Reshaping a nanobody against a putative thioesterase domain

The starting design was a 126-residue nanobody set against the helices and strands of a thioesterase putative domain-containing protein from Oceanospirillales. No experimental measurements went into this work, so every structure and binding effect is a computational prediction.

Target sequence: MLRAMEVDYRLYDGKQLQLTCPLSPNINDKGTFFGGSMSALTTICGWTMTSLKALEAGVNCDAVIAEQNLQFLTPARSELTAICECTTPETFTSCLQAGRRARLDLTVSLHSDGECVANFSGRYVAIPT

Starting nanobody: QVQLVESGGGLVQAGGSLRLSCAASGNVNNRLITGWYRQTPGSQRELVATIVELRGLEAGNTNYVDSVKGRFTISGDNAKNTVYLQMSSLKPEDTAVYYCNLNLMNMGGMKVYDYWGQGTQVTVSS

Co-folded model of the target and the binder:
């Protein structure tokens, strides 16, 4: 499923992560972005950020999502960009380095043609392996 | 399967420099995060530096522990599947076995695969 979506990286600078997802393989019968693909993209963006922050803290983890909310704002008719910003909380790093699970609450916005088309929030848990 | 080979360790006088290399072989089409770790006898392995190199992006995001900031530089050469740690102003406290760690992130499976090298000894004499 996710390979067929053609998700790719656009940016990561240690605070902001951007992923892109093209319309063509994710188009519905109305010519807009399929809502299931929008949901998957936001979930993956948060998962990727959580995994990056855990690895940058020097801890190999499994990351899981515990809670999420997605609000669709307007139909998308072109490539999506998912944007997530996160300054790593000190407690996230200290918990992981102590061998404990760490929570990371993230928001992700989806953009198409410069317009925000969806807002996502998710609670992720990094579990040291 | 991915294999990592560290090289460039050795004996150096305090104040000197060394460059460590971590060459990856196998199916590493797009490396994601490479880290250098070090370990002294009787201590746990500690993080030294990381570089995040994402497919399609030229600049890598780097992080360092405070004890090496300004002295060590991590960099990558994607054409050679190699990551470097340039160590300058070396201190006896930097004496350790240095390990390379590579993490491959599979977004489709939401899975991270990690690989470790065998380590290279760095000894800094006073």
């Amino acid at each position: 499923m996710l390979r067929a979506m053609e998700v790719d990286y656009r940016l990561y600078d240690g605070k902001q992560l951007q992923l892109t997802c093209p319309l063509s393989p994710n188009i519905n019968d109305k010519g807009t972005f399929f809502g299931g693909s929008m949901s998957a993209l936001t979930t993956i963006c948060g998962w990727t950020m959580t995994s990056l922050k855990a690895l940058e803290a020097g801890v190999n983890c499994d990351a899981v999502i515990a809670e999420q909310n997605l609000q669709f704002l307007t139909p998308a008719r072109s490539e999506l960009t998912a944007i997530c910003e996160c300054t790593t909380p000190e407690t996230f790093t200290s918990c992981l380095q102590a061998g404990r699970r760490a929570r990371l609450d993230l928001t992700v916005s989806l953009h198409s043609d410069g317009e925000c088309v969806a807002n996502f929030s998710g609670r992720y848990v990094a579990i040291p392996t | 399967q991915v294999q990592l080979v560290e090289s460039g360790g050795g004996l150096v006088q305090a104040g000197g420099s060394l460059r460590l290399s971590c060459a990856a072989s196998g199916n590493v089409n797009n490396r994601l995060i490479t880290g250098w770790y070090r370990q002294t006898p009787g201590s746990q392995r500690e993080l030294v530096a990381t570089i995040v190199e994402l497919r399609g992006l030229e600049a890598g995001n780097t992080n360092y522990v405070d004890s090496v900031k300004g002295r060590f530089t991590i960099s990558g050469d994607n054409a050679k599947n190699t990551v470097y740690l340039q160590m300058s102003s070396l201190k006896p406290e930097d004496t350790a076995v240095y390990y390379c760690n590579l993490n491959l992130m599979n977004m489709g499976g939401m899975k991270v695969y990690d690989y470790w090298g065998q380590g290279t000894q760095v000894t800094v004499s006073s």

Numbering runs sequentially along each chain, with no antibody scheme. The nanobody's CDR2 lay along the target strand from D8 to Y12, while CDR3 covered a helical surface around target W47. CDR1 met target L52 and L55, and the framework rested against target G58. This design was the current lead when the trials began.

The first trial substituted M to L at positions 107 and 110, both in CDR3, and predicted affinity decreased. Position 107 kept target V7 and Y9 but lost L19 and I44, while position 110 added target L2 and I44 to its contact with W47. Leucine is shorter and more branched than methionine, but neither substitution could be singled out as the cause.

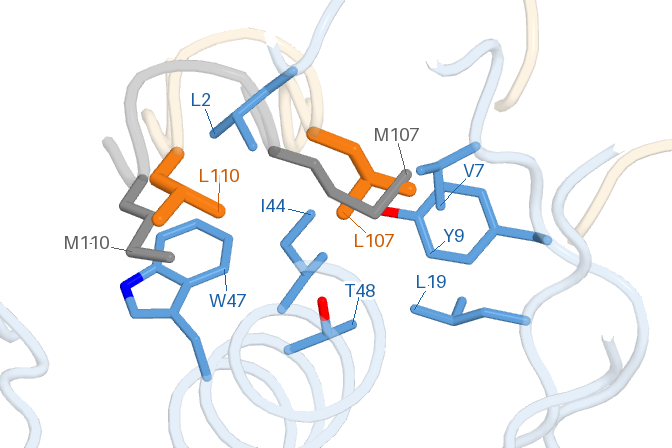
M to L at positions 107 and 110 near target Y9, I44 and W47, with old side chains gray, new ones orange and target residues blue. Here and below, any dashes link polar atoms that lie close in one sampled model; the text goes by what most predictions agree on, which may be fewer bonds.

Trial 2 paired L to V at position 32 in CDR1 with G to R at position 108 in CDR3. Predicted affinity increased, and this became the current lead. The valine grazed target L52 as well as Y9, and the arginine brushed target A4 where glycine had brushed L2. Such faint contacts did not explain the gain.

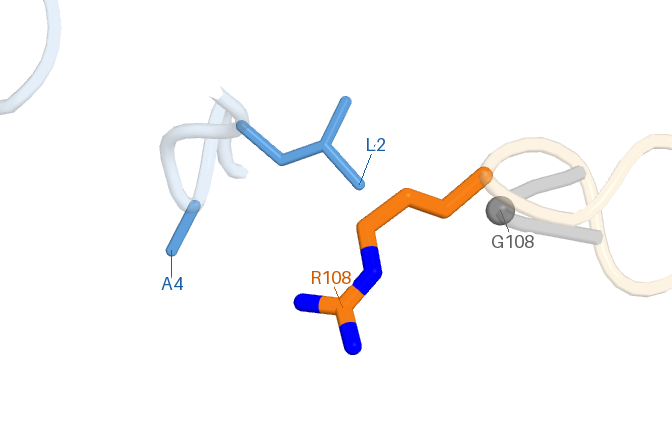
G to R at position 108, with target L2 and A4.

In trial 3, I to P at position 33 in CDR1 and T to N at position 50 in CDR2 were predicted to be strongly deleterious. Position 33 left target L55 and E56 for Y9, and the asparagine hydrogen-bonded to the backbone of target Y12. The nanobody shifted, losing packing on target G58 and R10, which probably cost more than the new bond offered.

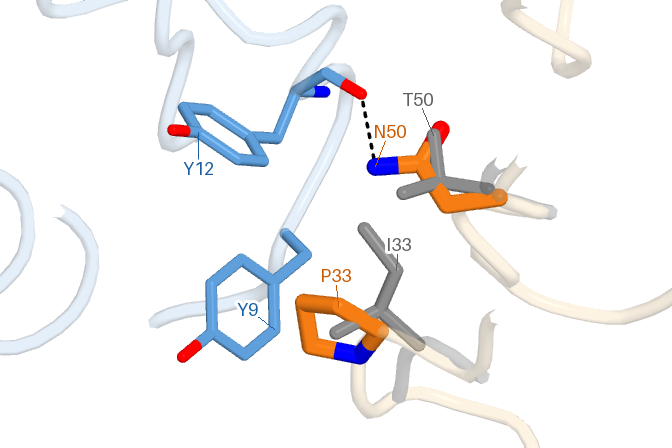
I to P at position 33 and T to N at position 50 near target Y9 and Y12, with the old binder laid onto the new pose.

Trial 4 introduced L to F at position 57 in CDR2 and M to S at position 110, and predicted affinity fell sharply. The leucine had packed on target Y9, R10 and L11, and the methionine on target I44 and W47. The variant could not be placed reliably, so crowding by the ring and lost hydrophobic cover both remained conjecture.

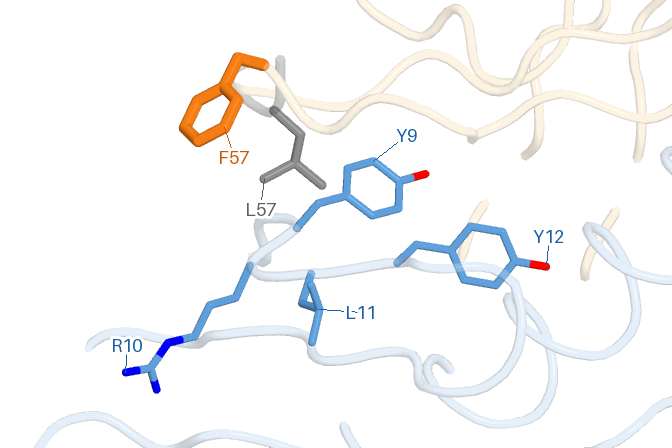
L to F at position 57, laid onto the earlier pose beside target Y9, R10, L11 and Y12.

Trial 5 made two CDR3 substitutions, R to S at position 108 and D to N at position 114, with a large decrease in predicted affinity. The arginine had only skimmed target A4, whereas the aspartate had hydrogen-bonded to target N60. Removing either charge may have mattered, but the model gave no dependable arrangement to examine.

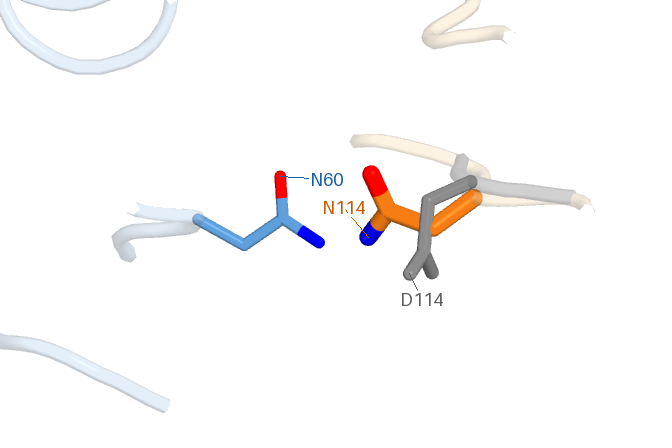
D to N at position 114, laid onto the earlier pose beside target N60.

In trial 6, V to T at position 52 and R to P at position 55, both in CDR2, were predicted to be beneficial, and both passed into the current lead. Threonine kept valine's packing on target Y12 and added a hydrogen bond to target E56, plausibly because it offers a hydroxyl within the same shape. Proline exchanged a salt bridge with target D8 for packing on Y9. Elsewhere, binder N61 gained target G14 and binder V112 gained target L55.

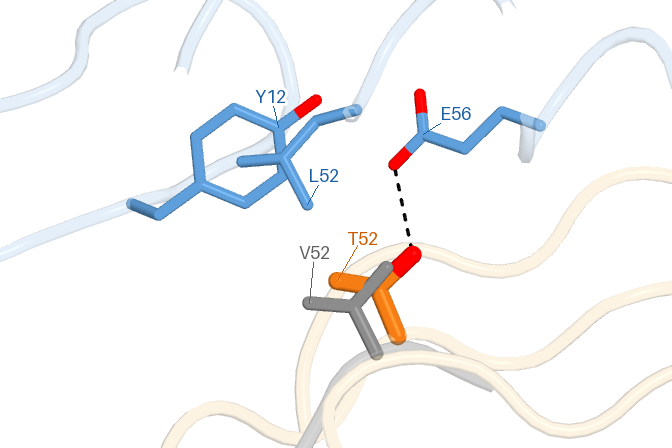
V to T at position 52, with target Y12, L52 and E56.

Trial 7 combined I to L at position 33 with D to E at position 114. Predicted affinity increased, making this the current lead. Position 33 kept target L55 and traded target L52 for E56, while glutamate preserved the hydrogen bond to target N60. With the chemistry unchanged at both sites, the benefit may have come from a finer fit.

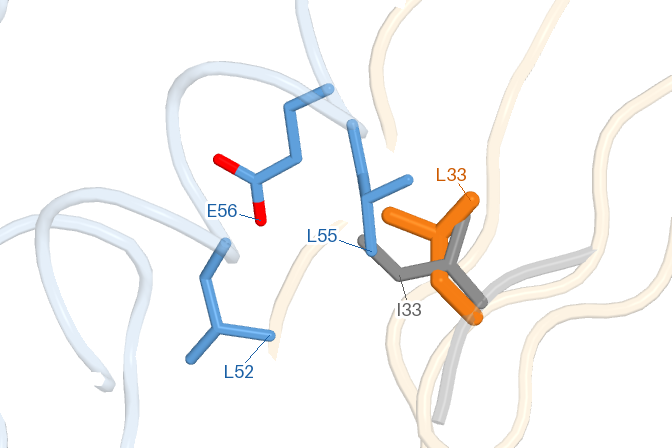
I to L at position 33, with target L52, L55 and E56.

Trial 8 changed L to A at position 54 and L to I at position 57, a CDR2 pair predicted to be strongly deleterious. Alanine retained target Y9 but no longer reached Y12 or L52. Isoleucine came away from target Y9, R10 and L11 and merely grazed Y12. Shrinking position 54 may have removed a support for the whole loop.

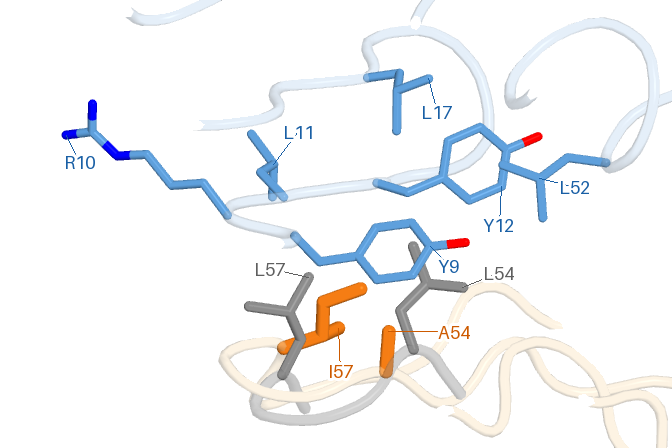
L to A at position 54 and L to I at position 57, with target Y9, R10, L11, Y12 and L52.

For trial 9, M to L at position 107 and V to I at position 112 in CDR3 were predicted to be neutral, so the current lead stayed. Position 107 gave up target D8 and L19 but found T48, and position 112 kept target W47 while losing L55. Binder M105 gained target S51, so the packing seemed mostly redistributed.

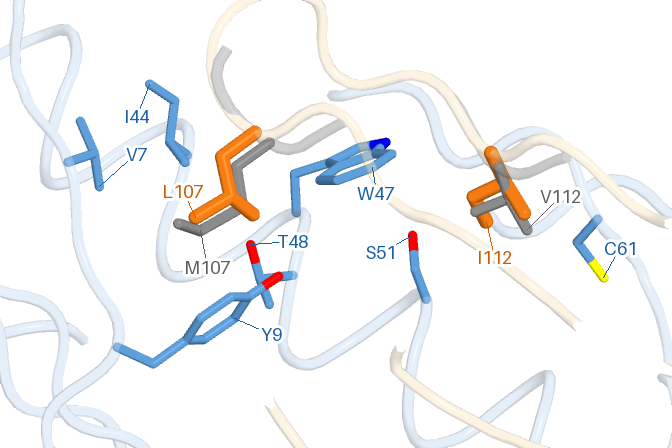
M to L at position 107 and V to I at position 112, with target V7, Y9, I44, W47 and T48.

Trial 10 joined M to L at position 107 to K to A at position 111, also in CDR3, and predicted affinity was essentially unchanged. Leucine packed on target V7, Y9 and T48, leaving D8, L19 and I44. Lysine and alanine alike only skimmed target W47, suggesting that this charge contributed little.

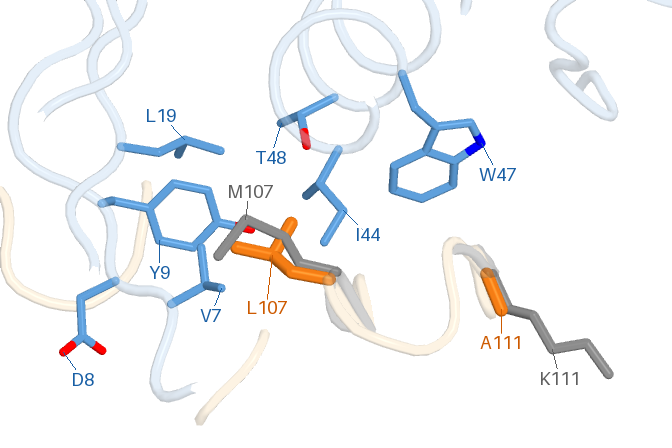
M to L at position 107 and K to A at position 111, with target V7, Y9, W47 and T48.

With L to Y at position 33 and V to G at position 112, trial 11 brought a large decrease in predicted affinity. Tyrosine held target L55 but lost E56, and glycine gave up valine's packing on target W47 and L55. Binder V32, L54 and M105 all left target L52. A bulky ring, a missing side chain or both could have unseated the helical contact.

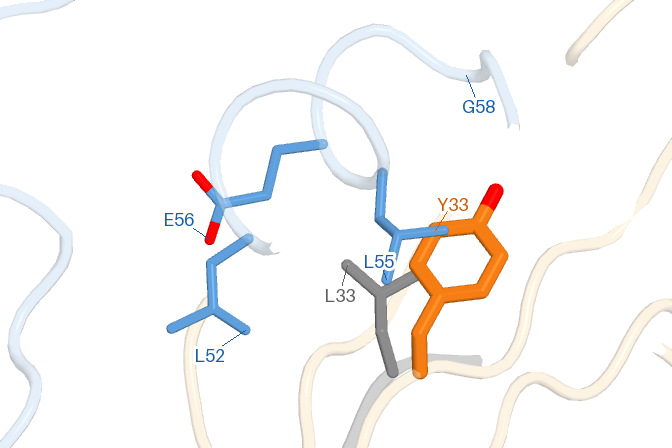
L to Y at position 33, with target L52, L55, E56 and G58.

Trial 12 substituted M to P at position 105 and R to E at position 108, a CDR3 combination predicted to be highly deleterious. Proline touched target W47 and L55 but lost methionine's hold on T48 and L52, and the framework left target G58. Glutamate formed a salt bridge with target R3, which apparently could not compensate.

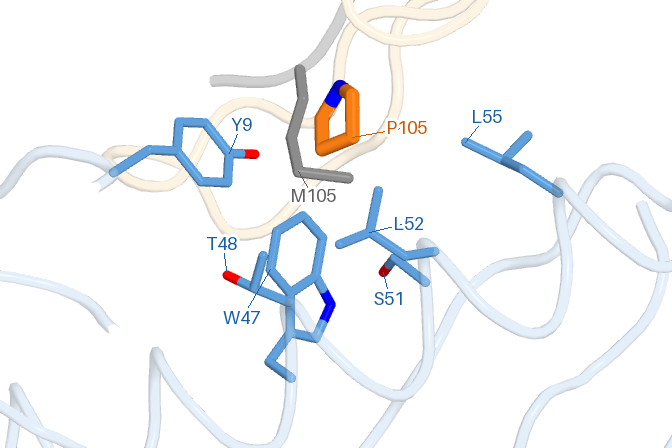
M to P at position 105, with target W47, T48, L52 and L55.

In trial 13, T to S at position 50 and L to I at position 57 were predicted to be neutral. Serine, like threonine, made only glancing contact with target E56, and isoleucine preserved the packing on target Y9, R10 and L11. In hindsight, this pointed to the alanine at position 54 as the likelier problem in trial 8.

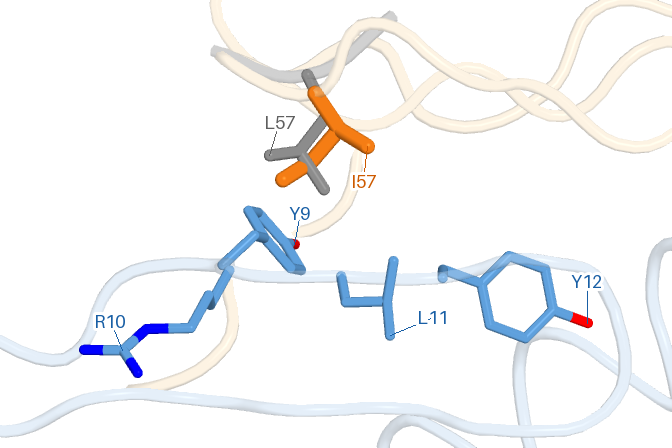
L to I at position 57, with target Y9, R10, L11 and Y12.

Trial 14 tested N to S at position 103 in CDR3 and M to R at position 107. Predicted affinity decreased steeply. Serine still packed on target L55. Arginine kept target Y9 and hydrogen-bonded to the backbone of V7, but lost D8, L19 and I44. Leucine had shed those three without penalty in trial 10, so charge in a hydrophobic site was a plausible culprit.

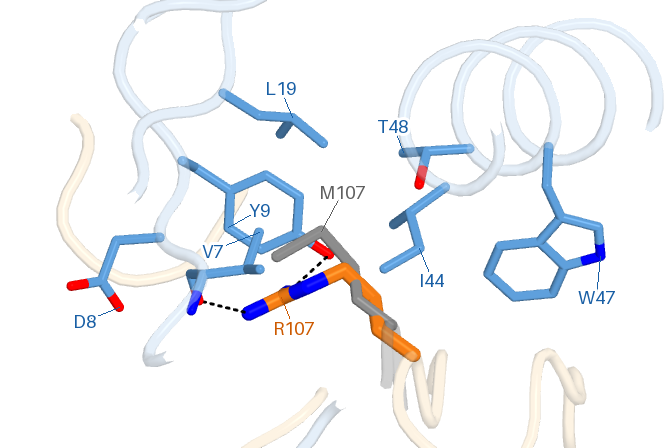
M to R at position 107, with target V7, D8, Y9, L19 and I44.

In trial 15, T to K at position 52 and L to W at position 54 greatly decreased predicted affinity. Lysine formed a salt bridge with target E56 but lost Y12, while tryptophan added target T48 to leucine's contacts. Binder Y37 and L47 lost target G58, as though the larger side chains had propped the framework away.

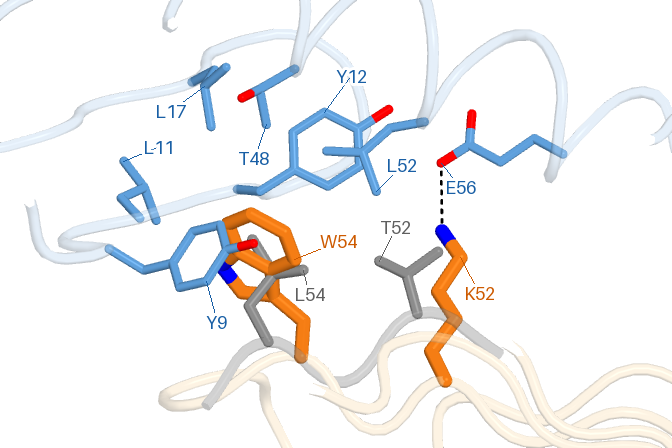
T to K at position 52 and L to W at position 54, with target Y9, Y12, T48, L52 and E56.

Trial 16 carried T to L at position 52 and V to I at position 112, and was predicted to be deleterious. Leucine packed on target Y12 but could not hydrogen-bond to E56, and isoleucine again kept target W47 without L55. Since that isoleucine had been tolerated in trial 9, the loss of threonine was the more probable cause.

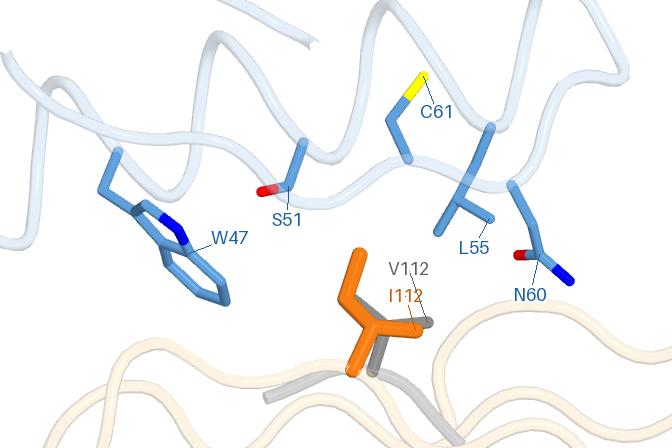
V to I at position 112, with target W47, S51 and L55.

Trial 17 combined M to P at position 105 with M to L at position 107, and predicted affinity dropped substantially. Leucine kept every contact of the methionine it replaced and added target T48. Proline retained only target W47, and binder V32 and L54 also left target L52. As in trial 12, a short, rigid residue at position 105 seemed the likely liability.

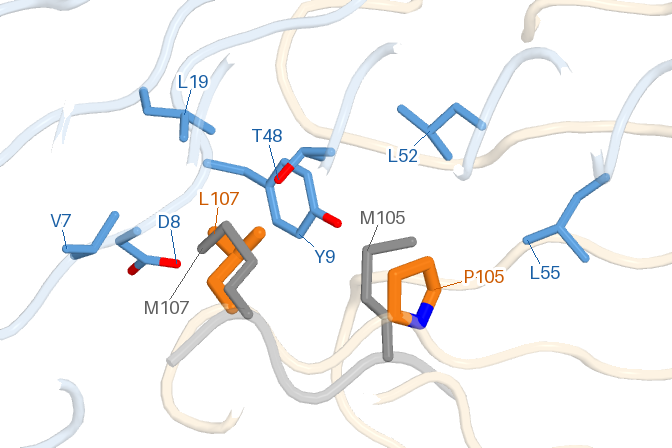
M to P at position 105 and M to L at position 107, with target V7, Y9, L19, T48 and L52.

The best design overall came from trial 7 and carried V32, L33, T52, P55, R108 and E114. Its interface was confidently modelled, and its predicted affinity was far higher than at the start.

Final nanobody: QVQLVESGGGLVQAGGSLRLSCAASGNVNNRVLTGWYRQTPGSQRELVATITELPGLEAGNTNYVDSVKGRFTISGDNAKNTVYLQMSSLKPEDTAVYYCNLNLMNMRGMKVYEYWGQGTQVTVSS

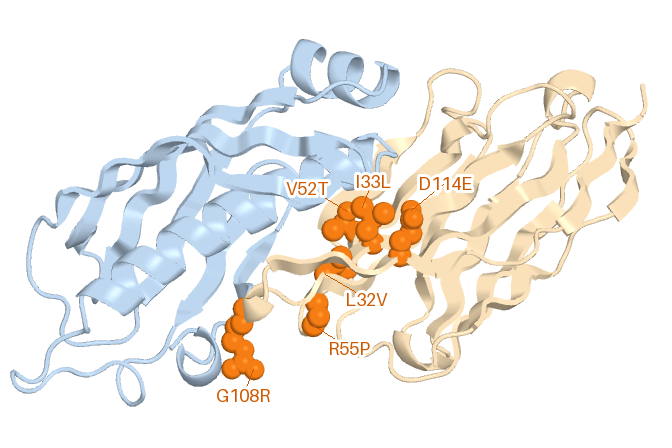
The final complex, with the target pale blue, the binder pale orange and side chains that differ from the start as orange spheres.

For this target, the predictions favor medium-sized hydrophobic side chains, though the paired substitutions leave individual preferences as inferences. Along the target's Y9 to Y12 strand, they favor binder L54, P55 and leucine or isoleucine at position 57. Over the target's helical surface, they favor binder L33, M105, M110 and V112, with methionine or sometimes leucine at position 107. The favored polar contacts are binder T52 and N61 with target E56, and binder E114 with target N60, while framework Y37 and L47 stay against target G58.

The predictions argue against proline at binder position 33 or 105, a charge at 107, aromatic bulk at 33, 54 or 57, and very small residues at 54, 110 or 112. They also favor preserving packing over adding salt bridges, since new ones never rescued a design that had lost its seating.